Side-chain changes in a minibinder against 5-hydroxyisourate hydrolase

The target is 5-hydroxyisourate hydrolase from the Burkholderia cepacia complex.

Target sequence: MTGISTHLLDVTSGKPIVGVRIELFDLDARPPVLVARAASNADGRNDAPMMSGDLARSGTFELRFHLGAYFTAPDALLDVVAVRFTVTDPAQHYHVPLLCTPWYASVYRGS

Starting binder sequence: MTIRLDEDIAIILPEGISRATRIEVLKKIIAHLESPKLKNIYKYEDHGGEEARRILERIRRLDLRALRRLLREARA

Backbone model:
């Protein structure tokens, strides 16, 4: 199994975050290149792995989560959350869940 | 602003805010994560069962430790 997956959780409500635009950028390119996009589904996940199969490759990548459209309360402070990570073995699957509040996010890469 | 807590965990905080606003934000986040109601918020997230719950609780504790340190530093 290859590719990149994520899981967006709203810690303030205990619910998955639905409908957030997710972009995957290749940072080895100059300028950075958008190589995949997704939106979080009803479970807060991307439907299909990003950059999977023949598209899988090593490098430095950045996920961008457009949370500003989701957290619309006046006291919300997040807009775009960026998570940089390295793929050293493209044959492996990389799961990058994000725990979100209107004011901060926490990222965990499973081991 | 990204702050790495270990190889696998990082927190992302808003940028471009004043020191006073940063202090207020840190206090708000800490109070939120310490809330007893929110310790039970992960009921729908037992996709990995008790293992996922333990990972999430560990993340909450590590985040709190880091956020408390950052609040102390911002006040100094």
């Amino acid at each position: 199994m290859t590719g990149i997956s994520t899981h967006l959780l709203d810690v303030t409500s205990g619910k998955p975050i639905v409908g957030v635009r997710i972009e995957l950028f290749d940072l080895d390119a100059r300028p950075p290149v958008l190589v995949a996009r997704a939106a979080s589904n009803a479970d807060g996940r991307n439907d299909a792995p990003m950059m999977s199969g023949d598209l899988a490759r090593s490098g430095t990548f950045e996920l961008r989560f457009h949370l500003g459209a989701y957290f619309t309360a006046p006291d919300a402070l997040l807009d775009v959350v960026a998570v940089r990570f390295t793929v050293t073995d493209p044959a492996q699957h990389y799961h990058v869940p994000l725990l979100c509040t209107p004011w901060y996010a926490s990222v965990y890469r499973g081991s | 602003m990204t702050i790495r807590l270990d190889e696998d965990i990082a927190i992302i905080l808003p940028e471009g805010i004043s020191r006073a606003t940063r202090i207020e934000v840190l206090k708000k986040i800490i109070a939120h994560l310490e809330s007893p109601k929110l310790k039970n918020i992960y009921k729908y997230e037992d996709h990995g069962g008790e293992e996922a719950r333990r990972i999430l609780e560990r993340i909450r504790r590590l985040d709190l430790r880091a956020l408390r340190r950052l609040l102390r530093e911002a006040r100094a």

All structures, and all judgments of whether a change strengthens, weakens or preserves binding, are computed rather than measured.

The first candidate changes aspartate 8 to methionine in a loop of the starting binder, which serves as the template. Once this change is introduced, predicted binding becomes far weaker. Asp8 rests against the target's Tyr108 and shares a backbone hydrogen bond with its Arg109, whereas Met8 only grazes them. New contacts from the binder's first strand do not make up the loss. Since the missing bond joins backbone atoms, the side chain may matter through the shape it gives the loop. The template keeps Asp8.

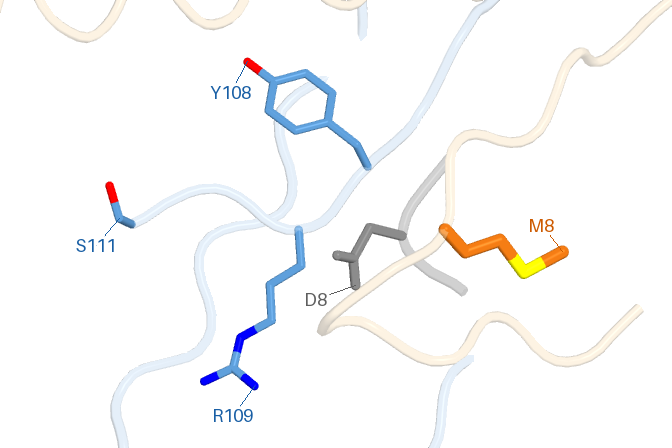
Aspartate 8 to methionine, with the old side chain in gray, the new one in orange and the target's Tyr108, Arg109 and Ser111 in blue. Dashes in these pictures mark polar contacts in a single prediction; a bond that most other predictions lack is treated as absent in the text.

A candidate changing isoleucine 41 to leucine, in the second helix, is compared with the template, and its predicted binding is better. Ile41 touches the target's Val11 and Gly14, and Leu41 adds its Leu9 and Lys15. The two side chains are equal in size, but leucine branches farther from the backbone, which may fit this surface better. Among other shifts, the binder's Glu45 gains a hydrogen bond to the target's His7. This candidate becomes the template.

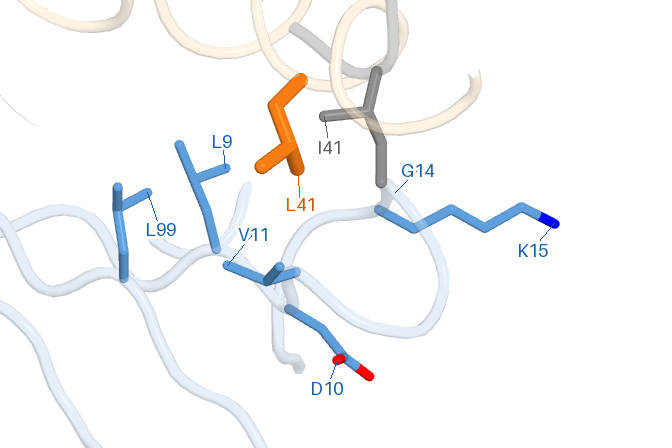
Isoleucine 41 to leucine near the target's Leu9, Val11, Gly14 and Lys15, with the old binder laid onto the new pose.

For tyrosine 44 to phenylalanine with isoleucine 55 to threonine, the prediction is reduced binding. Tyr44, in the second helix, lies against the target's Lys15 and Pro16 and makes a backbone hydrogen bond with its Arg45, while Phe44 holds no lasting contact. In the third helix, Thr55 still meets the target's Tyr108, though with less nonpolar surface to offer than isoleucine. Either change could be responsible, and neither is kept.

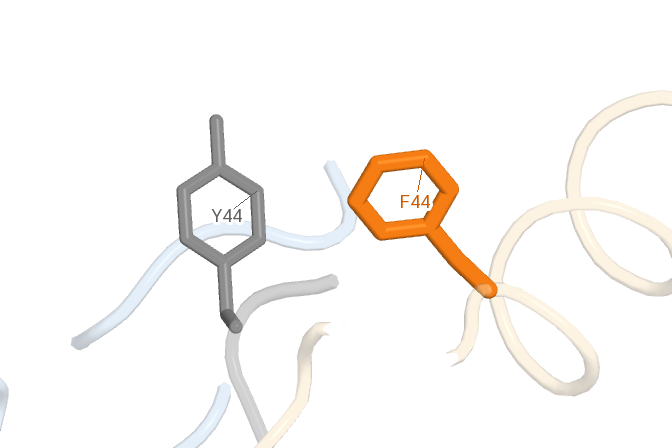
Tyrosine 44 to phenylalanine, with the old binder laid onto the new pose and no target residue near enough to draw.

Taken together, arginine 58 to glutamate and aspartate 63 to glutamate, both in the third helix, are predicted to disfavor binding strongly. Position 58 loses only a marginal contact with the target's Tyr108, and Glu63 preserves the hydrogen bonds to its Tyr104 and Ser106. However, the binder's Asp8, Ile9 and Ile11 all lose contacts. The longer glutamate may displace this stretch, although the charge reversal at 58 could also contribute. The template is unchanged.

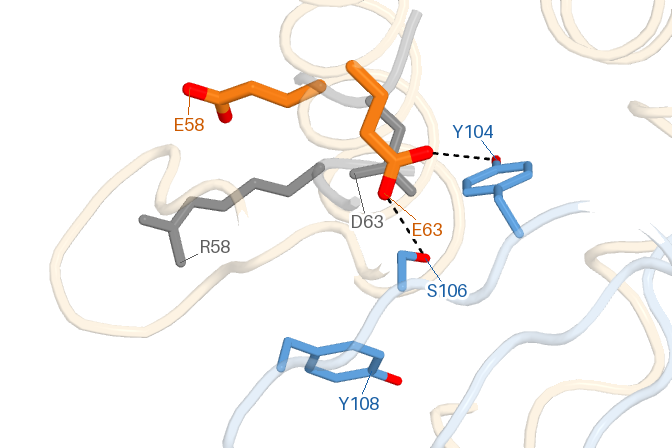
Aspartate 63 to glutamate and arginine 58 to glutamate, with the target's Tyr104, Ser106 and Tyr108.

Bearing histidine 47 to glycine and isoleucine 59 to valine, the binder is predicted to hold the target more strongly. The loop residue His47 only brushes the target's Arg45, so glycine sacrifices little. In the third helix, the smaller Val59 gives up the target's Leu99 but keeps its Tyr108, which now also contacts the binder's Leu56 and hydrogen-bonds to the binder's Glu45. A more flexible loop or a trimmer helix face may let the binder settle around this tyrosine. Both changes enter the template.

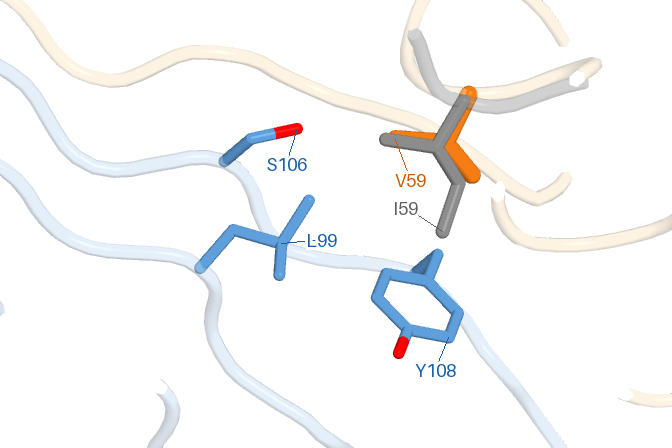
Isoleucine 59 to valine, with the target's Leu99, Ser106 and Tyr108.

Once histidine 32 to tryptophan is introduced in the first helix, the design is expected to be a far weaker binder. His32 lies against the target's Thr12 and Trp103, but Trp32 retains only Thr12, and the binder's Ile11 and Leu41 lose contacts too. The larger ring probably cannot fit where histidine does, so added bulk yields less contact. His32 stays.

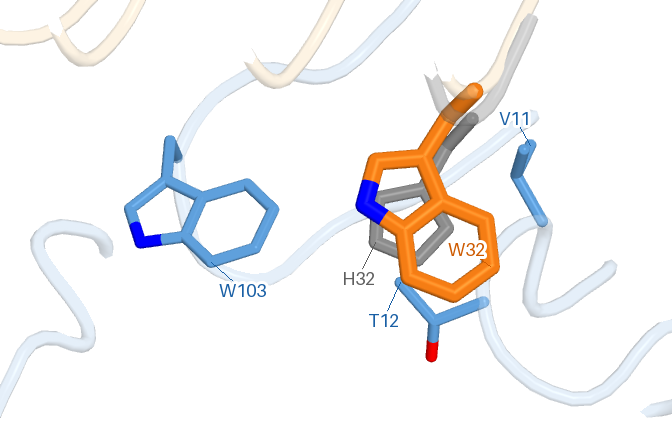
Histidine 32 to tryptophan, with the target's Val11, Thr12 and Trp103.

The candidate changing alanine 10 to serine, in the second strand, is set against the template, and its computed binding is about equivalent. Both residues form a backbone hydrogen bond with the target's Val107, although the binder's Ile12 loses its packing against the target's Ala105. Strand pairing uses main-chain atoms, which may explain why either small side chain serves. The template retains Ala10.

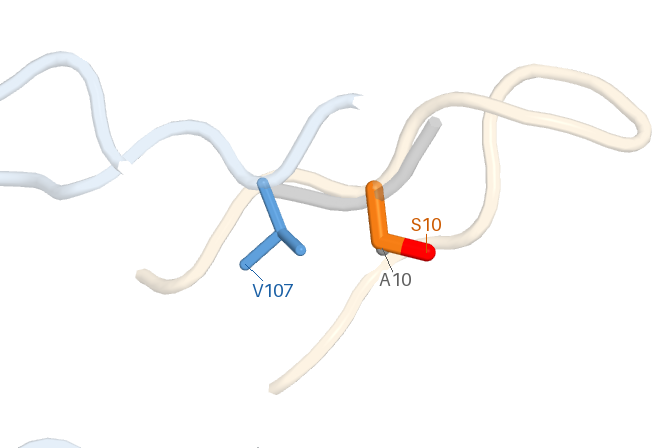
Alanine 10 to serine, with the target's Val107.

For aspartate 8 to isoleucine with valine 25 to isoleucine, the prediction is greatly reduced binding. In the first helix, Ile25 touches the target's Leu77 and Trp103 just as valine does. Ile8, like methionine before it, loses the backbone hydrogen bond with the target's Arg109. The repeated loss points toward position 8, though this pair does not isolate it. Neither change is carried forward.

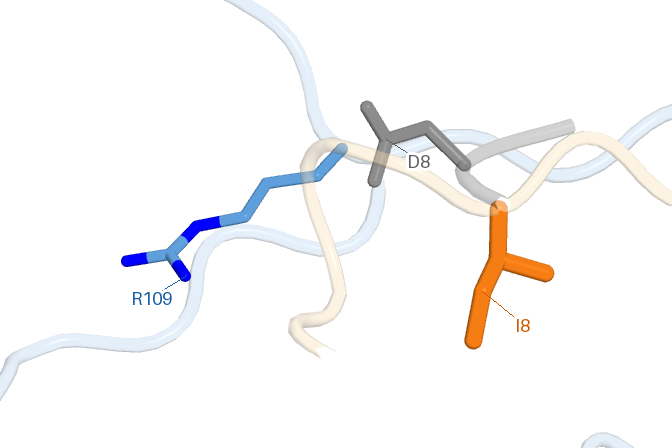
Aspartate 8 to isoleucine, with the target's Arg109.

Taken as a pair, isoleucine 9 to histidine and leucine 38 to tryptophan appear to favor binding in the model. In the second strand, Ile9 only skims the target, whereas His9 hydrogen-bonds to the target's Ser106 and leans on its Tyr108. In the second helix, Trp38 keeps leucine's contact with the target's Val11 and extends to its Leu99, suggesting room for a large ring here. Each change adds contact, so neither can claim the gain alone. Both join the template.

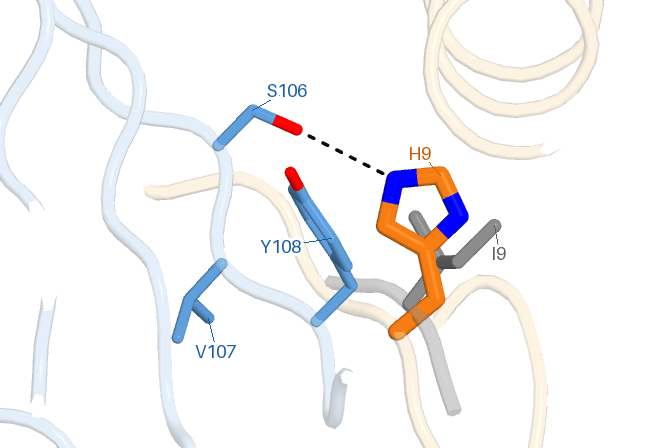
Isoleucine 9 to histidine, with the target's Ser106, Val107 and Tyr108.

Bearing aspartate 63 to phenylalanine and leucine 67 to tryptophan in the third helix, the binder is predicted to bind far less strongly. Phe63 touches the target's Leu99 and Ser106 but cannot replace aspartate's hydrogen bonds to its Tyr104 and Ser106. Trp67 meets that same tyrosine, as leucine does. The binder's His9 also loses its hydrogen bond, and its Ile11 loses its packing. The two rings plausibly crowd the site and leave the target's hydroxyl groups without partners. The template stands.

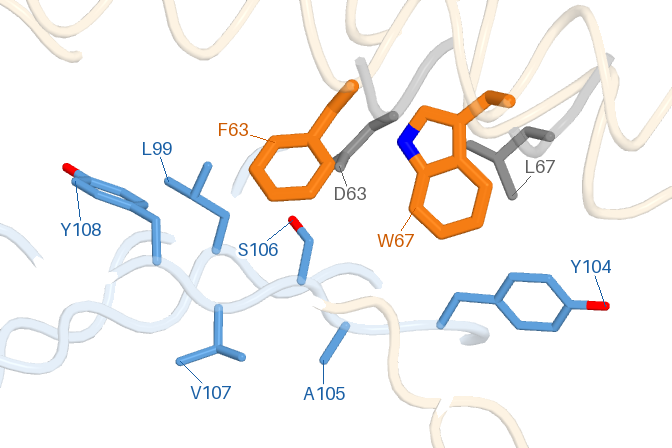
Aspartate 63 to phenylalanine and leucine 67 to tryptophan, with the target's Leu99, Tyr104, Ser106 and Tyr108.

Once isoleucine 11 to arginine and isoleucine 29 to serine are introduced, modelled binding becomes far weaker. In the second strand, Arg11 keeps the target's Ser106 but loses its Tyr104. In the first helix, Ser29 still touches that tyrosine and gains a hydrogen bond to the target's Thr101, but loses its Trp103. Polar groups seem to be poor substitutes for hydrocarbon against these aromatic rings. Both isoleucines remain.

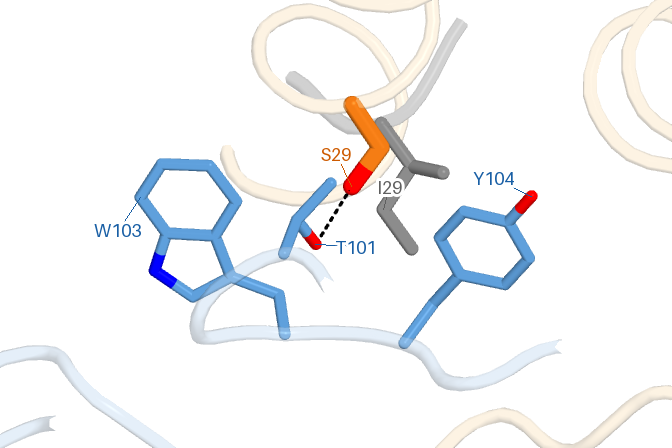
Isoleucine 29 to serine, with the target's Thr101, Trp103 and Tyr104.

When the candidate changing aspartate 46 to glycine is compared with the template, its predicted binding is about the same. This loop aspartate is only in glancing contact with the target's Arg45 and His95, and glycine stays marginally in touch with the arginine, so there seems little to lose. The binder's Glu45 gains a hydrogen bond to the target's His95 without evident benefit. The change is not kept.

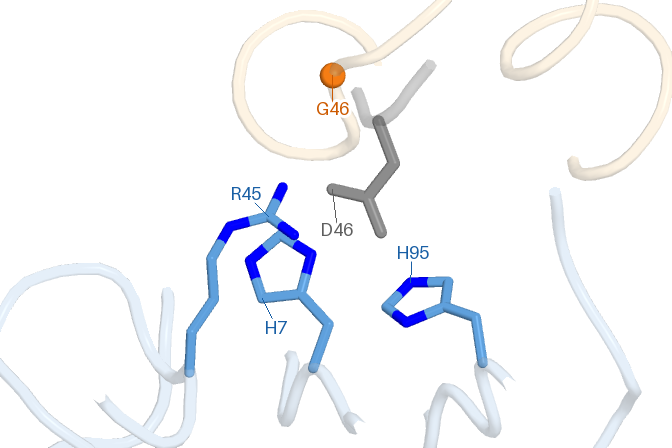
Aspartate 46 to glycine, with the target's His7, Arg45 and His95.

For arginine 4 to histidine, in the first strand, the prediction is essentially no effect on binding. Arg4 scarcely reaches the target's Arg84, His4 has no consistent partner, and other contacts are undisturbed, as befits a peripheral position. The template keeps Arg4.

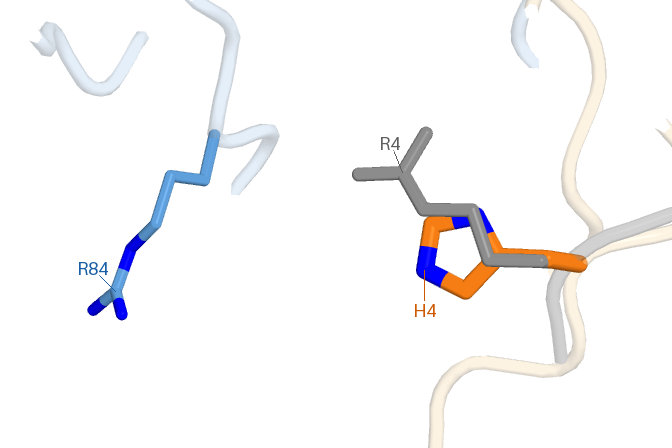
Arginine 4 to histidine, with the target's Arg84.

Taken on its own, aspartate 8 to asparagine appears neutral for predicted binding. Asn8 preserves both the backbone hydrogen bond and the packing with the target's Arg109. The negative charge therefore seems dispensable. Read alongside methionine and isoleucine, this suggests that a short polar side chain helps the loop present its backbone to the target. Asp8 stays in the template.

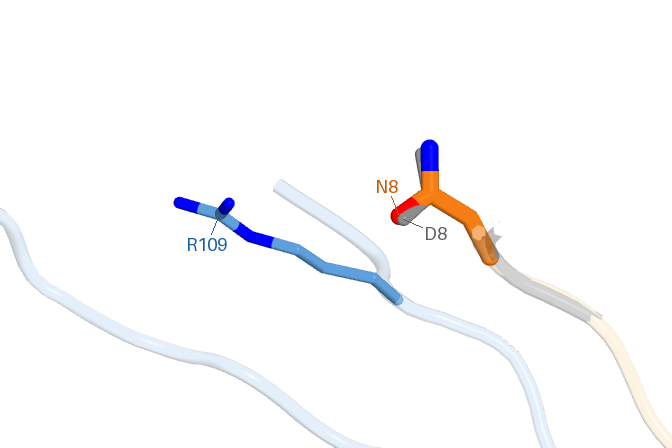
Aspartate 8 to asparagine, with the target's Arg109.

Bearing aspartate 46 to threonine, the binder is expected to bind with much the same strength. Thr46 turns a faint contact with the target's Arg45 into a hydrogen bond. At the edge of an interface, such a bond may do little more than replace one with water. The template is unchanged.

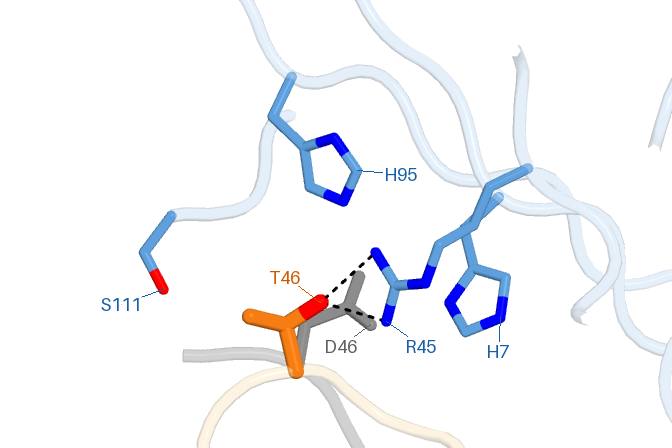
Aspartate 46 to threonine, with the target's His7, Arg45, His95 and Ser111.

Once histidine 9 to aspartate and aspartate 46 to glutamate are introduced, predicted binding is neither appreciably tighter nor weaker. Asp9 stays against the target's Tyr108 but loses the hydrogen bond to its Ser106, while the longer Glu46 forms a salt bridge with the target's Arg45. The loss and gain may cancel, or both may be small. Neither change is adopted.

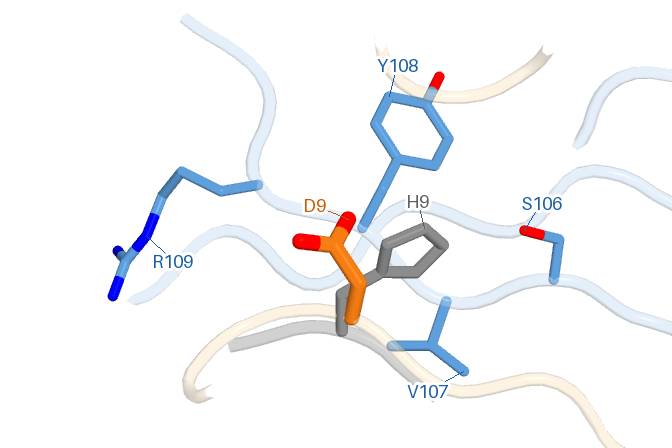
Histidine 9 to aspartate, with the target's Ser106, Val107, Tyr108 and Arg109.

The candidate combining isoleucine 11 to asparagine with tryptophan 38 to methionine is weighed against the template, and its computed binding is worse. Asn11 keeps the target's Ser106 but loses its Tyr104, and Met38 keeps the target's Val11 but loses its Leu99. The binder's Ile12 also loses packing along the target's strand. Reduced nonpolar contact is a likely cause, though it cannot be assigned to one change. Both are discarded.

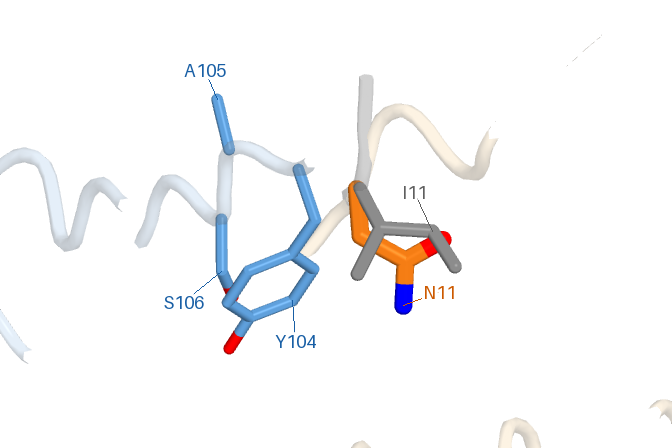
Isoleucine 11 to asparagine, with the target's Tyr104, Ala105 and Ser106.

The best design overall is the template carrying His9, Trp38, Leu41, Gly47 and Val59. It is predicted to bind far better than the start, and its interface is modelled with confidence.

Final binder sequence: MTIRLDEDHAIILPEGISRATRIEVLKKIIAHLESPKWKNLYKYEDGGGEEARRILERVRRLDLRALRRLLREARA

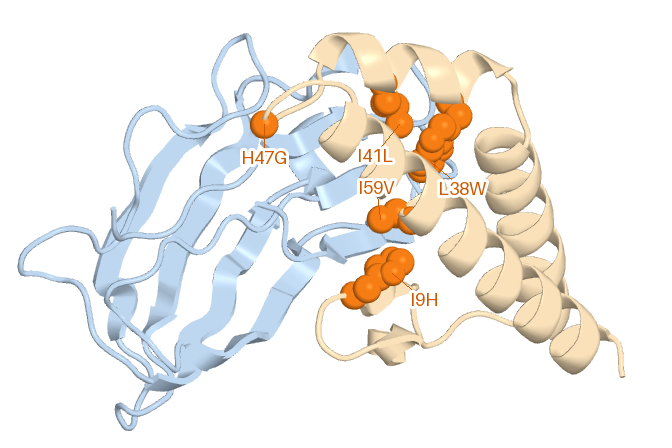
The whole final complex, with the target in pale blue, the binder in pale orange and the side chains that differ from the start as orange spheres.

The predictions favor a binder that pairs its backbone with the target's, joining binder positions 8, 10 and 12 to the target's Arg109, Val107 and Ala105. Position 8 suits aspartate or asparagine, and position 10 accepts alanine or serine. Around the target's Trp103 and Tyr104, the favored binder has nonpolar Ile11 and Ile29 and the compact ring of His32, while its short Asp63 supplies hydrogen bonds to the target's Tyr104 and Ser106.

The target's Tyr108 is best served by the binder's His9, Ile55 and Val59, and the surface formed by the target's Leu9, Val11, Pro16 and Leu99 by the binder's Trp38, Leu41 and Tyr44. Of these six binder residues, only Leu41 is tested alone. Binder positions 4 and 46 tolerate the changes tried but offer no clear gain. The predictions argue against hydrophobic replacements at 8 and tryptophan at 32 and, less certainly because the changes come in pairs, against larger residues at 63 and polar ones at 11, 29 and 55.